# Designing an antibody against a bacterial GIY-YIG domain-containing protein

The target, a bacterial GIY-YIG domain-containing protein: MYWIHRIGTFFNDEPGNYILAKEVEAGSWEAVYIGHTASLQKQLVDPEKEACAKQNGATHVHVHSTPTGESRRAAEQIDLVAKWRPVCNE

The starting antibody Fv, each chain numbered sequentially: VH: EVQLLESGGGLVQPGGSLRLSCAASGFTFDNYAMSWVRQAPGKGLEWVSAIDSEGDKTYYADSVKGRFTISRDNSKNTLYLQMNSLRAEDTAVYYCARKGWFGIGYFDLWGRGTLVTVSS VL: QSVLTQPPSVSAAPGQKVTISCSGSSSNLGDSGFSWYQQLPGTAPKLLIYDNKYRPSGIPDRFSGSKSGTSATLGITGLQTGDEADYYCGTFDYSLLAQVFGGGTKLTVL

Predicted complex (target, then binder):
């Protein structure tokens, strides 16, 4: 289950997957960047991904806290990237 | 065109109150966490408080906990700092600062500051 | 209380290089990455470096940053008289949920 927050939200120190998104219609989202992290609180992102997400109009982050491990978070990211083909995932 | 402009500073007696405002323009205010950072005359930078983009979570320096309240009104593109029970050591220039998007530990835009003087 | 320690002052001649150190007092410091700010006399701070080594747009590459453990270093090459300013390091302490700044370093270009 993904929770929707505005970019700039403070998260607890939990591992998870995240989707930077823009709203294209009410309740309808376009994925801009998809990642995973050991800490949602730190939100570790490269400068070029930040710039790309800004240029492409991201406003929200969808998060799924996944305490099960790095390999499962990486697999979830791969599946989501393949499905949504976000512009900022090279 | 991108700017932050603080207001509401002034002279106040110890135990008094002030409310600072920070008007944001030229960017989507709702996308950013915000902070107040202060600087006493001739001294270094001291972080005061932070608020996330939705206004849900707030953090405070120990020196101001229980006396200061950070808030925001995203419909007005404005950040606030309510300062109560003011003390002489609260005398400083107060800066409004925008936190960068990804990560908590840096401020990529600063206002010009507003001076608060607490003196009897 | 977490502390970032900077030398109070550094100086060098125009065209030379200088480094400014920022030493953390505990192992919690630096997890969010270090940032550096320039404060020219009578002005607000300006971001020079974020996340240890990245420059925002408009900051020339003669400004550089690095991190080693809980310590950070700002490097400035090709010093100009306009670089005379106070320089602050900063990072977020996740155990205290608080931003921490160093005490500042005054750079004099002689």
């Amino acid at each position: 289950m993904y929770w929707i927050h505005r970019i700039g939200t403070f998260f607890n120190d939990e591992p998870g997957n995240y989707i930077l998104a823009k709203e294209v219609e009410a309740g309808s989202w376009e994925a801009v960047y998809i990642g995973h992290t050991a800490s949602l609180q730190k939100q570790l992102v490269d400068p070029e991904k930040e710039a790309c997400a800004k240029q492409n109009g991201a406003t929200h982050v969808h998060v799924h806290s996944t305490p099960t491990g790095e390999s499962r978070r990486a697999a979830e990211q791969i599946d989501l990237v393949a499905k949504w083909r976000p512009v900022c995932n090279e | 065109e991108v700017q932050l402009l603080e207001s509401g500073g002034g002279l106040v007696q110890p135990g008094g109150s002030l409310r600072l405002s920070c008007a944001a323009s030229g960017f989507t205010f709702d996308n950013y966490a915000m902070s107040w950072v202060r600087q006493a005359p001739g001294k270094g930078l001291e972080w005061v408080s932070a608020i996330d983009s939705e206004g849900d979570k707030t953090y405070y320096a120990d020196s101001v906990k229980g006396r200061f309240t950070i808030s925001r009104d995203n419909s007005k593109n404005t950040l606030y700092l309510q300062m109560n029970s003011l003390r002489a050591e609260d005398t400083a220039v107060y800066y409004c600062a925008r936190k960068g998007w990804f990560g908590i530990g840096y401020f990529d835009l600063w206002g010009r500051g507003t001076l608060v003087t607490v003196s009897s | 209380q977490s502390v970032l320690t900077q030398p109070p002052s550094v100086s060098a001649a125009p065209g030379q290089k200088v480094t400014i150190s920022c030493s953390g007092s505990s192992s919690n410091l630096g997890d969010s990455g270090f940032s550096w700010y320039q404060q020219l006399p009578g002005t607000a701070p300006k971001l020079l470096i974020y996340d240890n080594k990245y420059r925002p747009s408009g900051i020339p590459d003669r400004f550089s940053g690095s991190k080693s453990g809980t310590s950070a270093t700002l490097g400035i090459t090709g010093l100009q008289t306009g670089d005379e300013a106070d320089y602050y390091c900063g990072t977020f302490d996740y155990s205290l949920l608080a931003q921490v700044f160093g005490g500042g370093t005054k750079l004099t270009v002689l």

All structures here, and all gains, losses and ties in binding, are computed estimates rather than measurements.

## Heavy-chain D52Y

Asp52 lies against target Thr9 and Phe10 and hydrogen-bonds to the Phe10 backbone. What does tyrosine do here?

Prediction: The modelled interaction gets much weaker, with no reliable pose. A bulky ring probably cannot reproduce that close backbone bond. The starting sequence remains the working design, the best so far, on which each candidate builds.

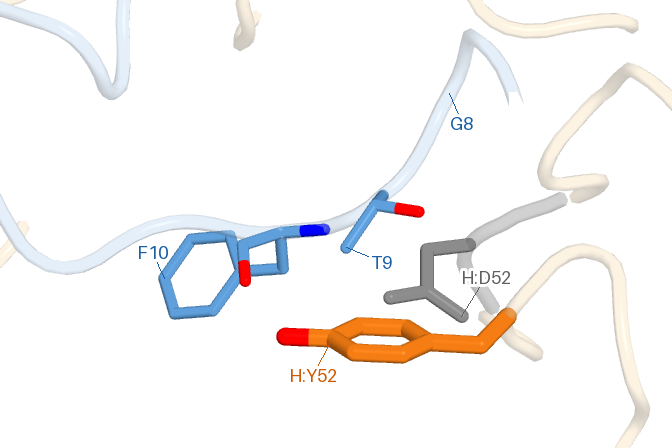
Heavy-chain D52Y near target Gly8, Thr9 and Phe10, with the old side chain gray, the new orange and target residues blue. Throughout, dashed lines are the polar contacts of just the one model drawn; the text goes by what most predictions agree on, which may be fewer bonds.

## Heavy-chain D52M + E54H + Y59S, light-chain Y94E

Asp52 and Tyr59 contact target Phe10, Glu54 bonds to the target's Arg6 backbone, and Tyr94 meets target Gln41 and Lys42. How do these replacements fare?

Prediction: Computed binding goes down sharply, and placement becomes uncertain. Lost hydrogen bonds and aromatic packing could both contribute.

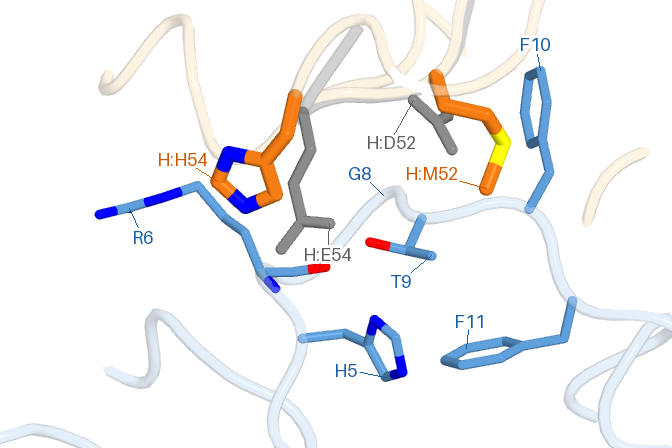
Heavy-chain D52M + E54H overlaid on the earlier pose, near target Arg6, Thr9 and Phe10.

## Heavy-chain S53D + E54F

Ser53 hydrogen-bonds to the target backbone from Ile7 to Thr9, and Glu54 at Arg6. Do aspartate and phenylalanine suit this loop?

Prediction: The pair is expected to hurt badly, leaving no dependable pose. Aspartate lacks serine's hydroxyl donor and phenylalanine's ring cannot form glutamate's bond, so either may be responsible.

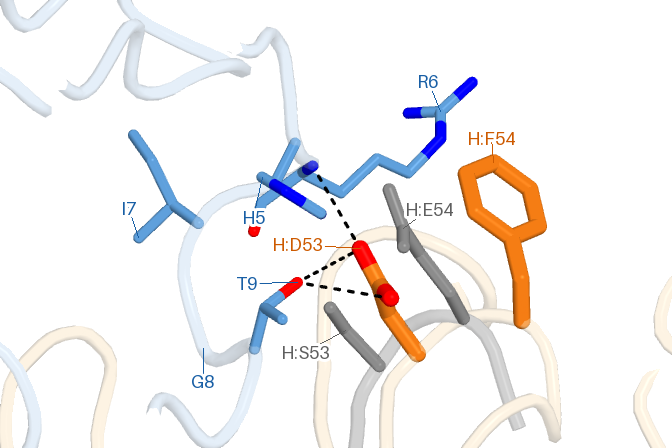
Heavy-chain S53D + E54F beside target Arg6, Ile7, Gly8 and Thr9.

## Heavy-chain Y32F

Tyr32 only grazes target Ile7 and Lys54. Does removing its hydroxyl matter?

Prediction: The candidate is inferior by the score and cannot be placed confidently. Such faint contacts do not explain the loss.

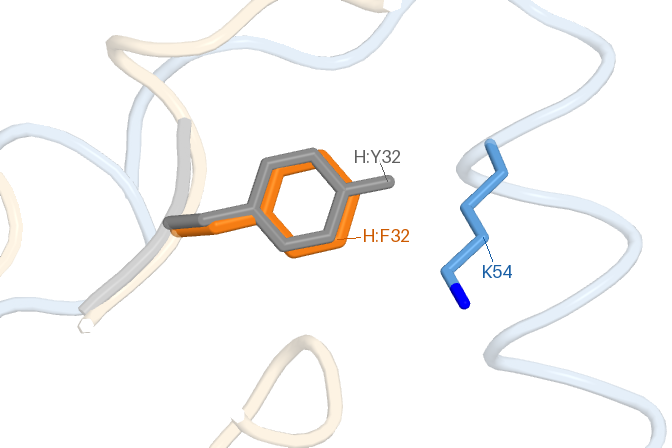
Heavy-chain Y32F near target Lys54.

## Heavy-chain E54T + W101K

Glu54 contacts target Arg6, while Trp101 rests against target Ile7, Glu50, Ala53 and Lys54. What follows from threonine and lysine?

Prediction: The pair is predicted to diminish binding greatly, with the pose unresolved. Lysine probably substitutes poorly for a broad ring, and threonine may not reach the target's Arg6.

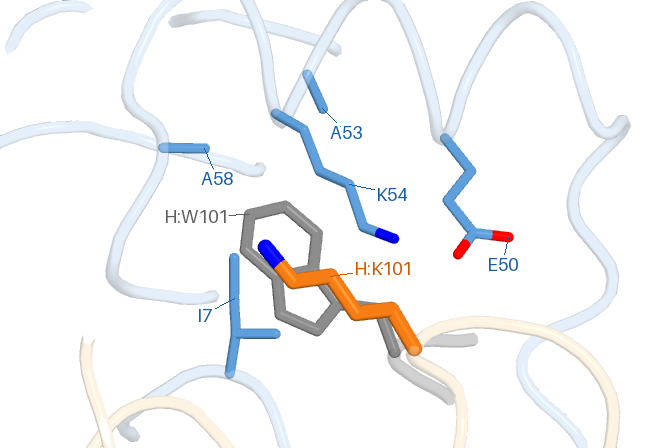
Heavy-chain W101K overlaid on the earlier pose, near target Ile7, Glu50, Ala53 and Lys54.

## Light-chain D51S

Asp51 has no consistent contact with the target. What does serine change?

Prediction: The replacement is predicted to boost binding and joins the working design. Ser51 just brushes target Pro47, which explains little. Removing a negative charge near the target's acidic Glu48 and Glu50 may help.

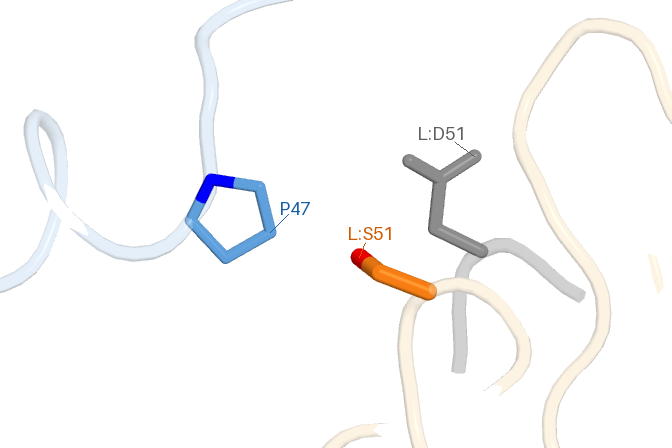
Light-chain D51S near target Pro47.

## Heavy-chain N31Y + Y59W

Asn31 hydrogen-bonds to target Arg6, and Tyr59 flanks target Phe10. How do larger aromatic side chains fare?

Prediction: Computed binding goes down steeply, and no trustworthy pose emerges. Either rigid ring might crowd the target loop.

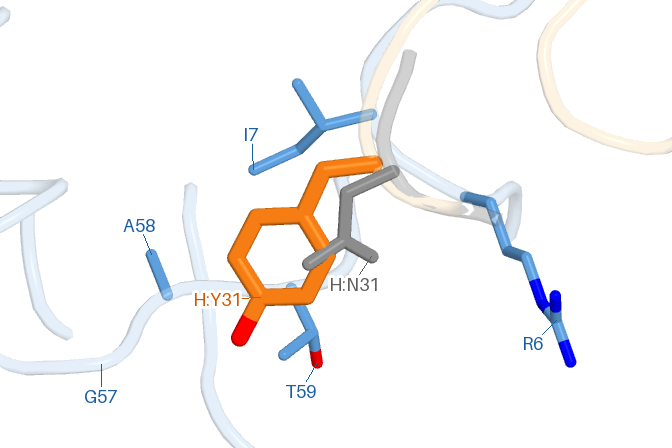
Heavy-chain N31Y near target Arg6, Ile7 and Thr59.

## Heavy-chain F102V, light-chain D31G

Phe102 contacts target Ile7, Leu20, Val45 and Glu50, while Asp31 forms a salt bridge with target Lys42. What happens when both shrink?

Prediction: The modelled interaction gets weaker. Val102 trades target Ile7 for Leu44, and Gly31 makes no lasting contact. The missing salt bridge, the smaller hydrophobic side chain or both could be the cause.

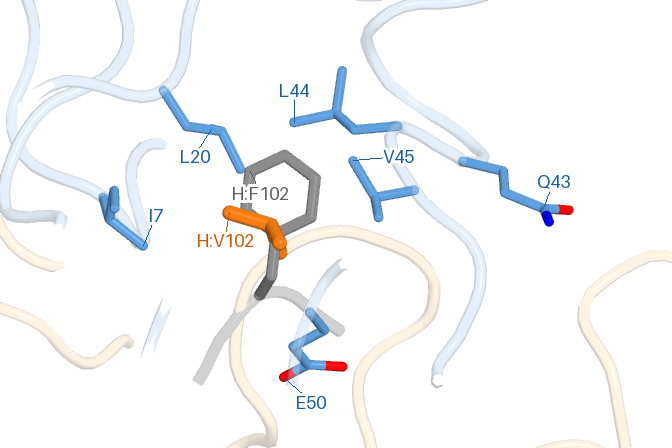
Heavy-chain F102V among target Ile7, Leu20, Leu44, Val45 and Glu50.

## Heavy-chain Y32P, light-chain Y94F

Tyr32 skims target Ile7 and Lys54, and Tyr94 leans on target Gln41 and Lys42. What do proline and phenylalanine bring?

Prediction: The score is about level, so the working design stands. Phe94 keeps the same partners, suggesting its ring matters more than the hydroxyl. Pro32 grazes target Gly8. Heavy-chain Asn31 gains a backbone bond to that glycine, perhaps offsetting the bonds heavy-chain Ser53 loses to target Ile7 and Thr9.

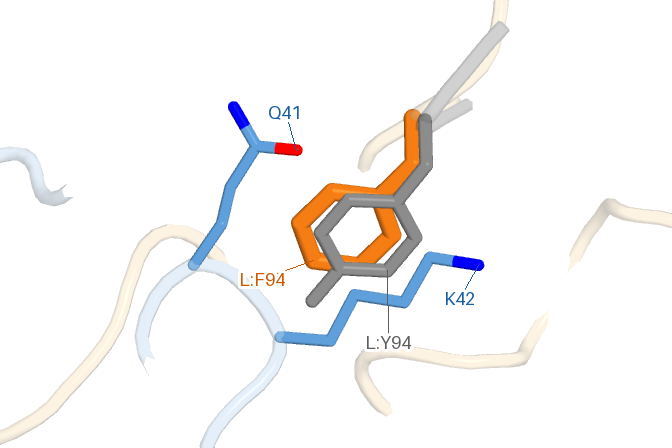
Light-chain Y94F beside target Gln41 and Lys42.

## Heavy-chain D30S + S53A + G100N + W101L

Asp30 contacts target Arg6, Ser53 bonds to the target loop, Gly100 brushes target Glu50, and Trp101 spans target Ile7 to Ala58. What is the combined effect?

Prediction: The candidate is far inferior by the score, without a credible pose. Losing the serine hydroxyl or tryptophan ring is a plausible cause, though neither is isolated.

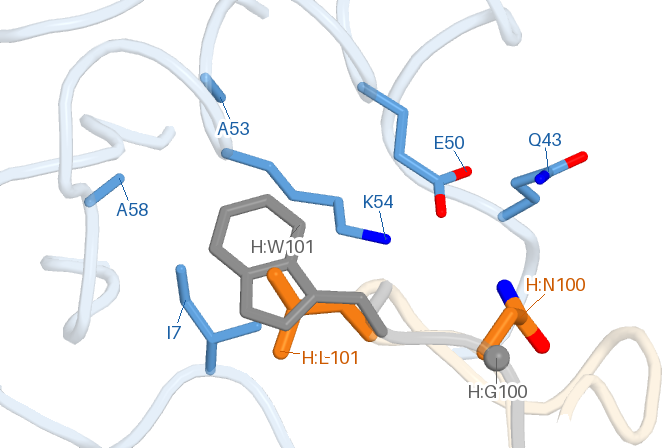
Heavy-chain W101L + G100N near target Ile7, Glu50, Ala53 and Lys54.

## Heavy-chain F102L, light-chain L97R

Phe102 sits against target Ile7, Leu20, Val45 and Glu50, while Leu97 hardly reaches target Gln41. How do leucine and arginine compare?

Prediction: Computed binding is essentially unchanged, and neither is kept. Leu102 retains those partners except Val45, and Arg97 stays peripheral. A sizeable aliphatic side chain apparently can serve at 102.

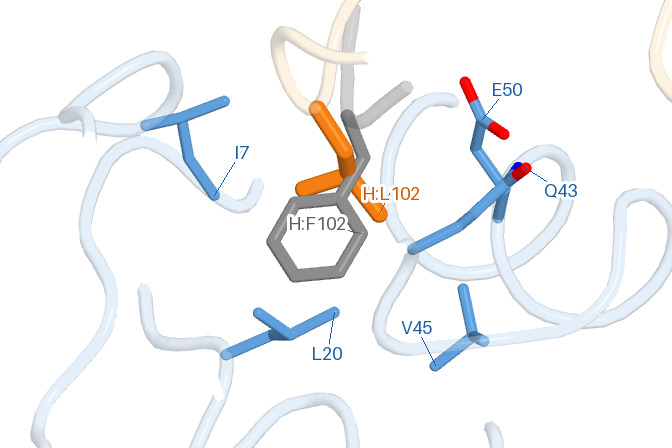
Heavy-chain F102L among target Ile7, Leu20, Val45 and Glu50.

## Heavy-chain W101N + F102Y

Trp101 and Phe102 together cover target Ile7, Leu20, Val45 and the Glu50–Lys54 helix. What does added polarity do?

Prediction: It is expected to hurt greatly, and the pose is indeterminate. Asparagine offers little packing surface, and tyrosine may push a hydroxyl into hydrophobic surroundings.

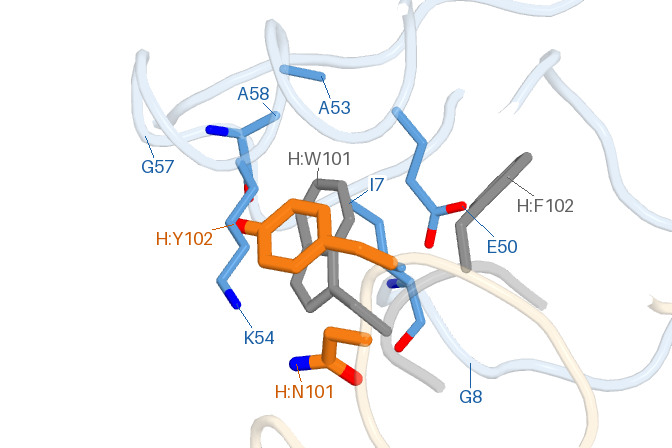
Heavy-chain W101N + F102Y near target Ile7, Glu50, Ala53 and Lys54.

## Heavy-chain Y32I + D52V + W101Y, light-chain L97D

Asp52 bonds to target Phe10, and Trp101 covers target Ile7 and the helix. Tyr32 grazes target Ile7 and Lys54, and Leu97 target Gln41. How does this set perform?

Prediction: The modelled interaction gets far weaker, with no settled placement. Valine cannot make aspartate's bond, and tyrosine may not fill tryptophan's space, but their effects cannot be separated from the others.

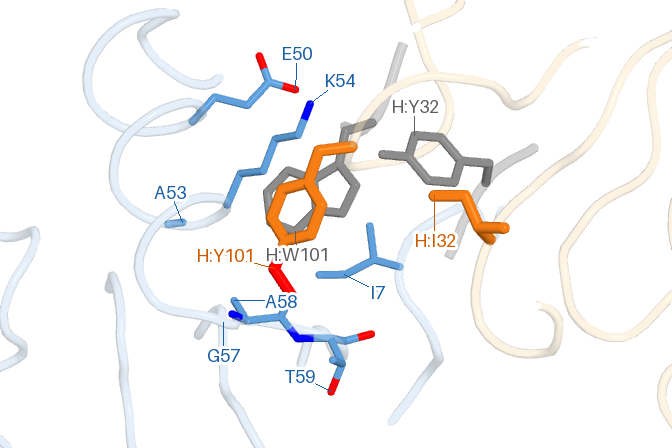
Heavy-chain W101Y + Y32I near target Ile7, Glu50, Ala53 and Lys54.

## Light-chain Y54R

Tyr54 rests against target Pro47. What does a positive charge do here?

Prediction: Arginine is predicted to diminish binding, although it keeps that contact and adds a salt bridge to target Glu48. The contacts do not explain this. An exposed salt bridge may be worth less than a ring against proline.

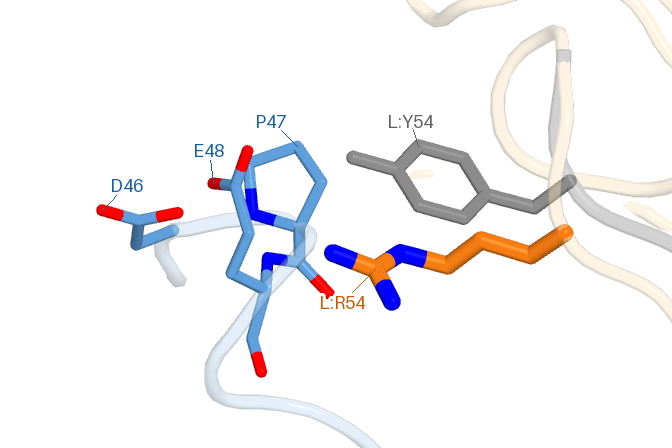
Light-chain Y54R beside target Pro47 and Glu48.

## Light-chain Y94A + L97M

Tyr94 contacts target Gln41 and Lys42, while Leu97 only skims that glutamine. What results from alanine and methionine?

Prediction: Computed binding goes down. Met97 settles against target Gln41, but Ala94 hardly reaches it and loses Lys42. Heavy-chain Lys57 also loses its bond to target Asn12. The missing ring is a likely contributor.

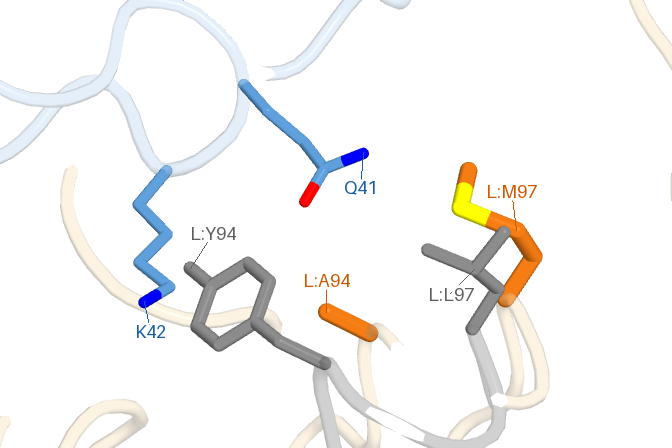
Light-chain Y94A + L97M beside target Gln41 and Lys42.

## Heavy-chain N31M + A33G + I104V, light-chain G33K

Asn31 bonds to target Arg6, Ala33 contacts target Phe10, Ile104 grazes target Gln41, and light-chain Gly33 has no stable partner. How does this combination fare?

Prediction: It is superior by the score and becomes the working design. Met31 lies against target Arg6, Ile7 and Thr59, while heavy-chain Gly33 brushes target Gly8 and Phe10. Target Gln43 now meets Val104, lightly touches light-chain Lys33 and hydrogen-bonds to light-chain Ser51. Flexible methionine may fit where tyrosine might crowd, though no replacement earns sole credit.

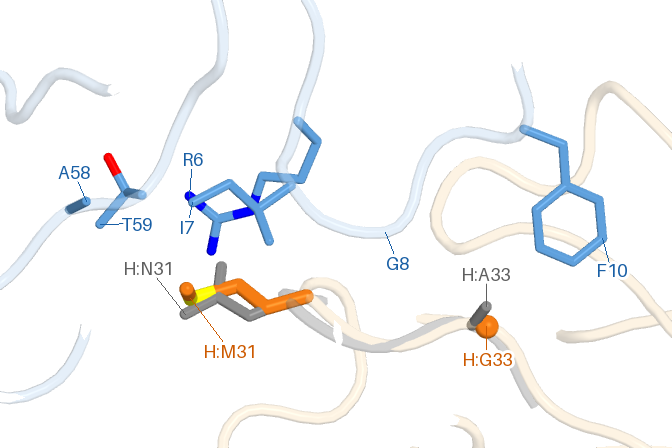
Heavy-chain N31M + A33G near target Arg6, Ile7, Gly8, Phe10 and Thr59.

## Heavy-chain K99N + Y106M

Lys99 lies against target Phe10, and Tyr106 hydrogen-bonds to target Glu50. What do asparagine and methionine change?

Prediction: The pair is expected to help, and both are kept. Asn99 only grazes target Phe10, and Met106 target Gln43. Heavy-chain Phe102 loses target Ile7, but heavy-chain Trp101 gains a backbone-to-backbone bond with target Gly8. The gain may come from the binder's loop reseating.

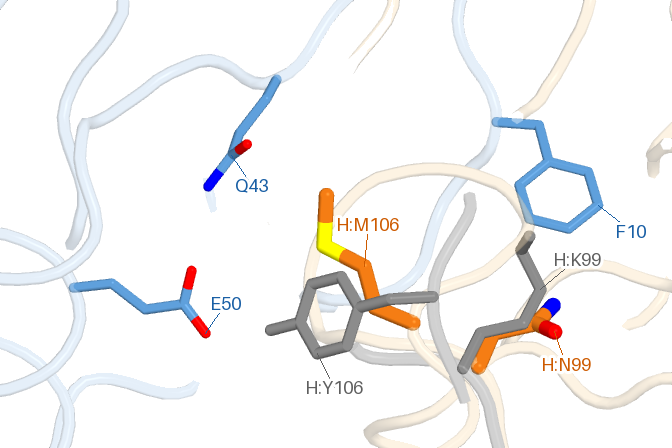
Heavy-chain K99N + Y106M near target Phe10, Gln43 and Glu50.

## What this target wants from a binder

The best design overall: VH: EVQLLESGGGLVQPGGSLRLSCAASGFTFDMYGMSWVRQAPGKGLEWVSAIDSEGDKTYYADSVKGRFTISRDNSKNTLYLQMNSLRAEDTAVYYCARNGWFGVGMFDLWGRGTLVTVSS VL: QSVLTQPPSVSAAPGQKVTISCSGSSSNLGDSKFSWYQQLPGTAPKLLIYSNKYRPSGIPDRFSGSKSGTSATLGITGLQTGDEADYYCGTFDYSLLAQVFGGGTKLTVL

It carries heavy-chain N31M + A33G + K99N + I104V + Y106M and light-chain G33K + D51S. Its modelled interface is confident, and it is far superior to the start by the score.

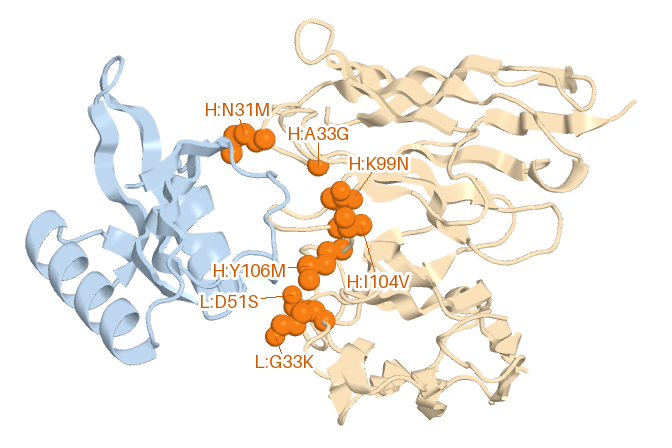
The final complex, target pale blue and binder pale orange, with side chains that differ from the start as orange spheres.

Along the target's Arg6–Phe10 loop, the predictions favor backbone hydrogen bonds from polar heavy-chain Asp52, Ser53 and Glu54, with flexible Met31 alongside and Tyr59 against target Phe10. They also favor heavy-chain Trp101's broad ring between target Ile7 and the helix, and a sizeable hydrophobic residue at 102, phenylalanine or perhaps leucine, against target Leu20.

On the light chain, they favor an aromatic ring at 94 and acidic Asp31 by target Lys42, small neutral Ser51 by target Gln43, and Tyr54 against target Pro47.

The predictions argue against replacing heavy-chain 52–54 or Trp101: every candidate that does so fares much worse, although only D52Y is tested alone. They also discourage heavy-chain Y32F and trading light-chain Tyr54's ring for arginine's salt bridge.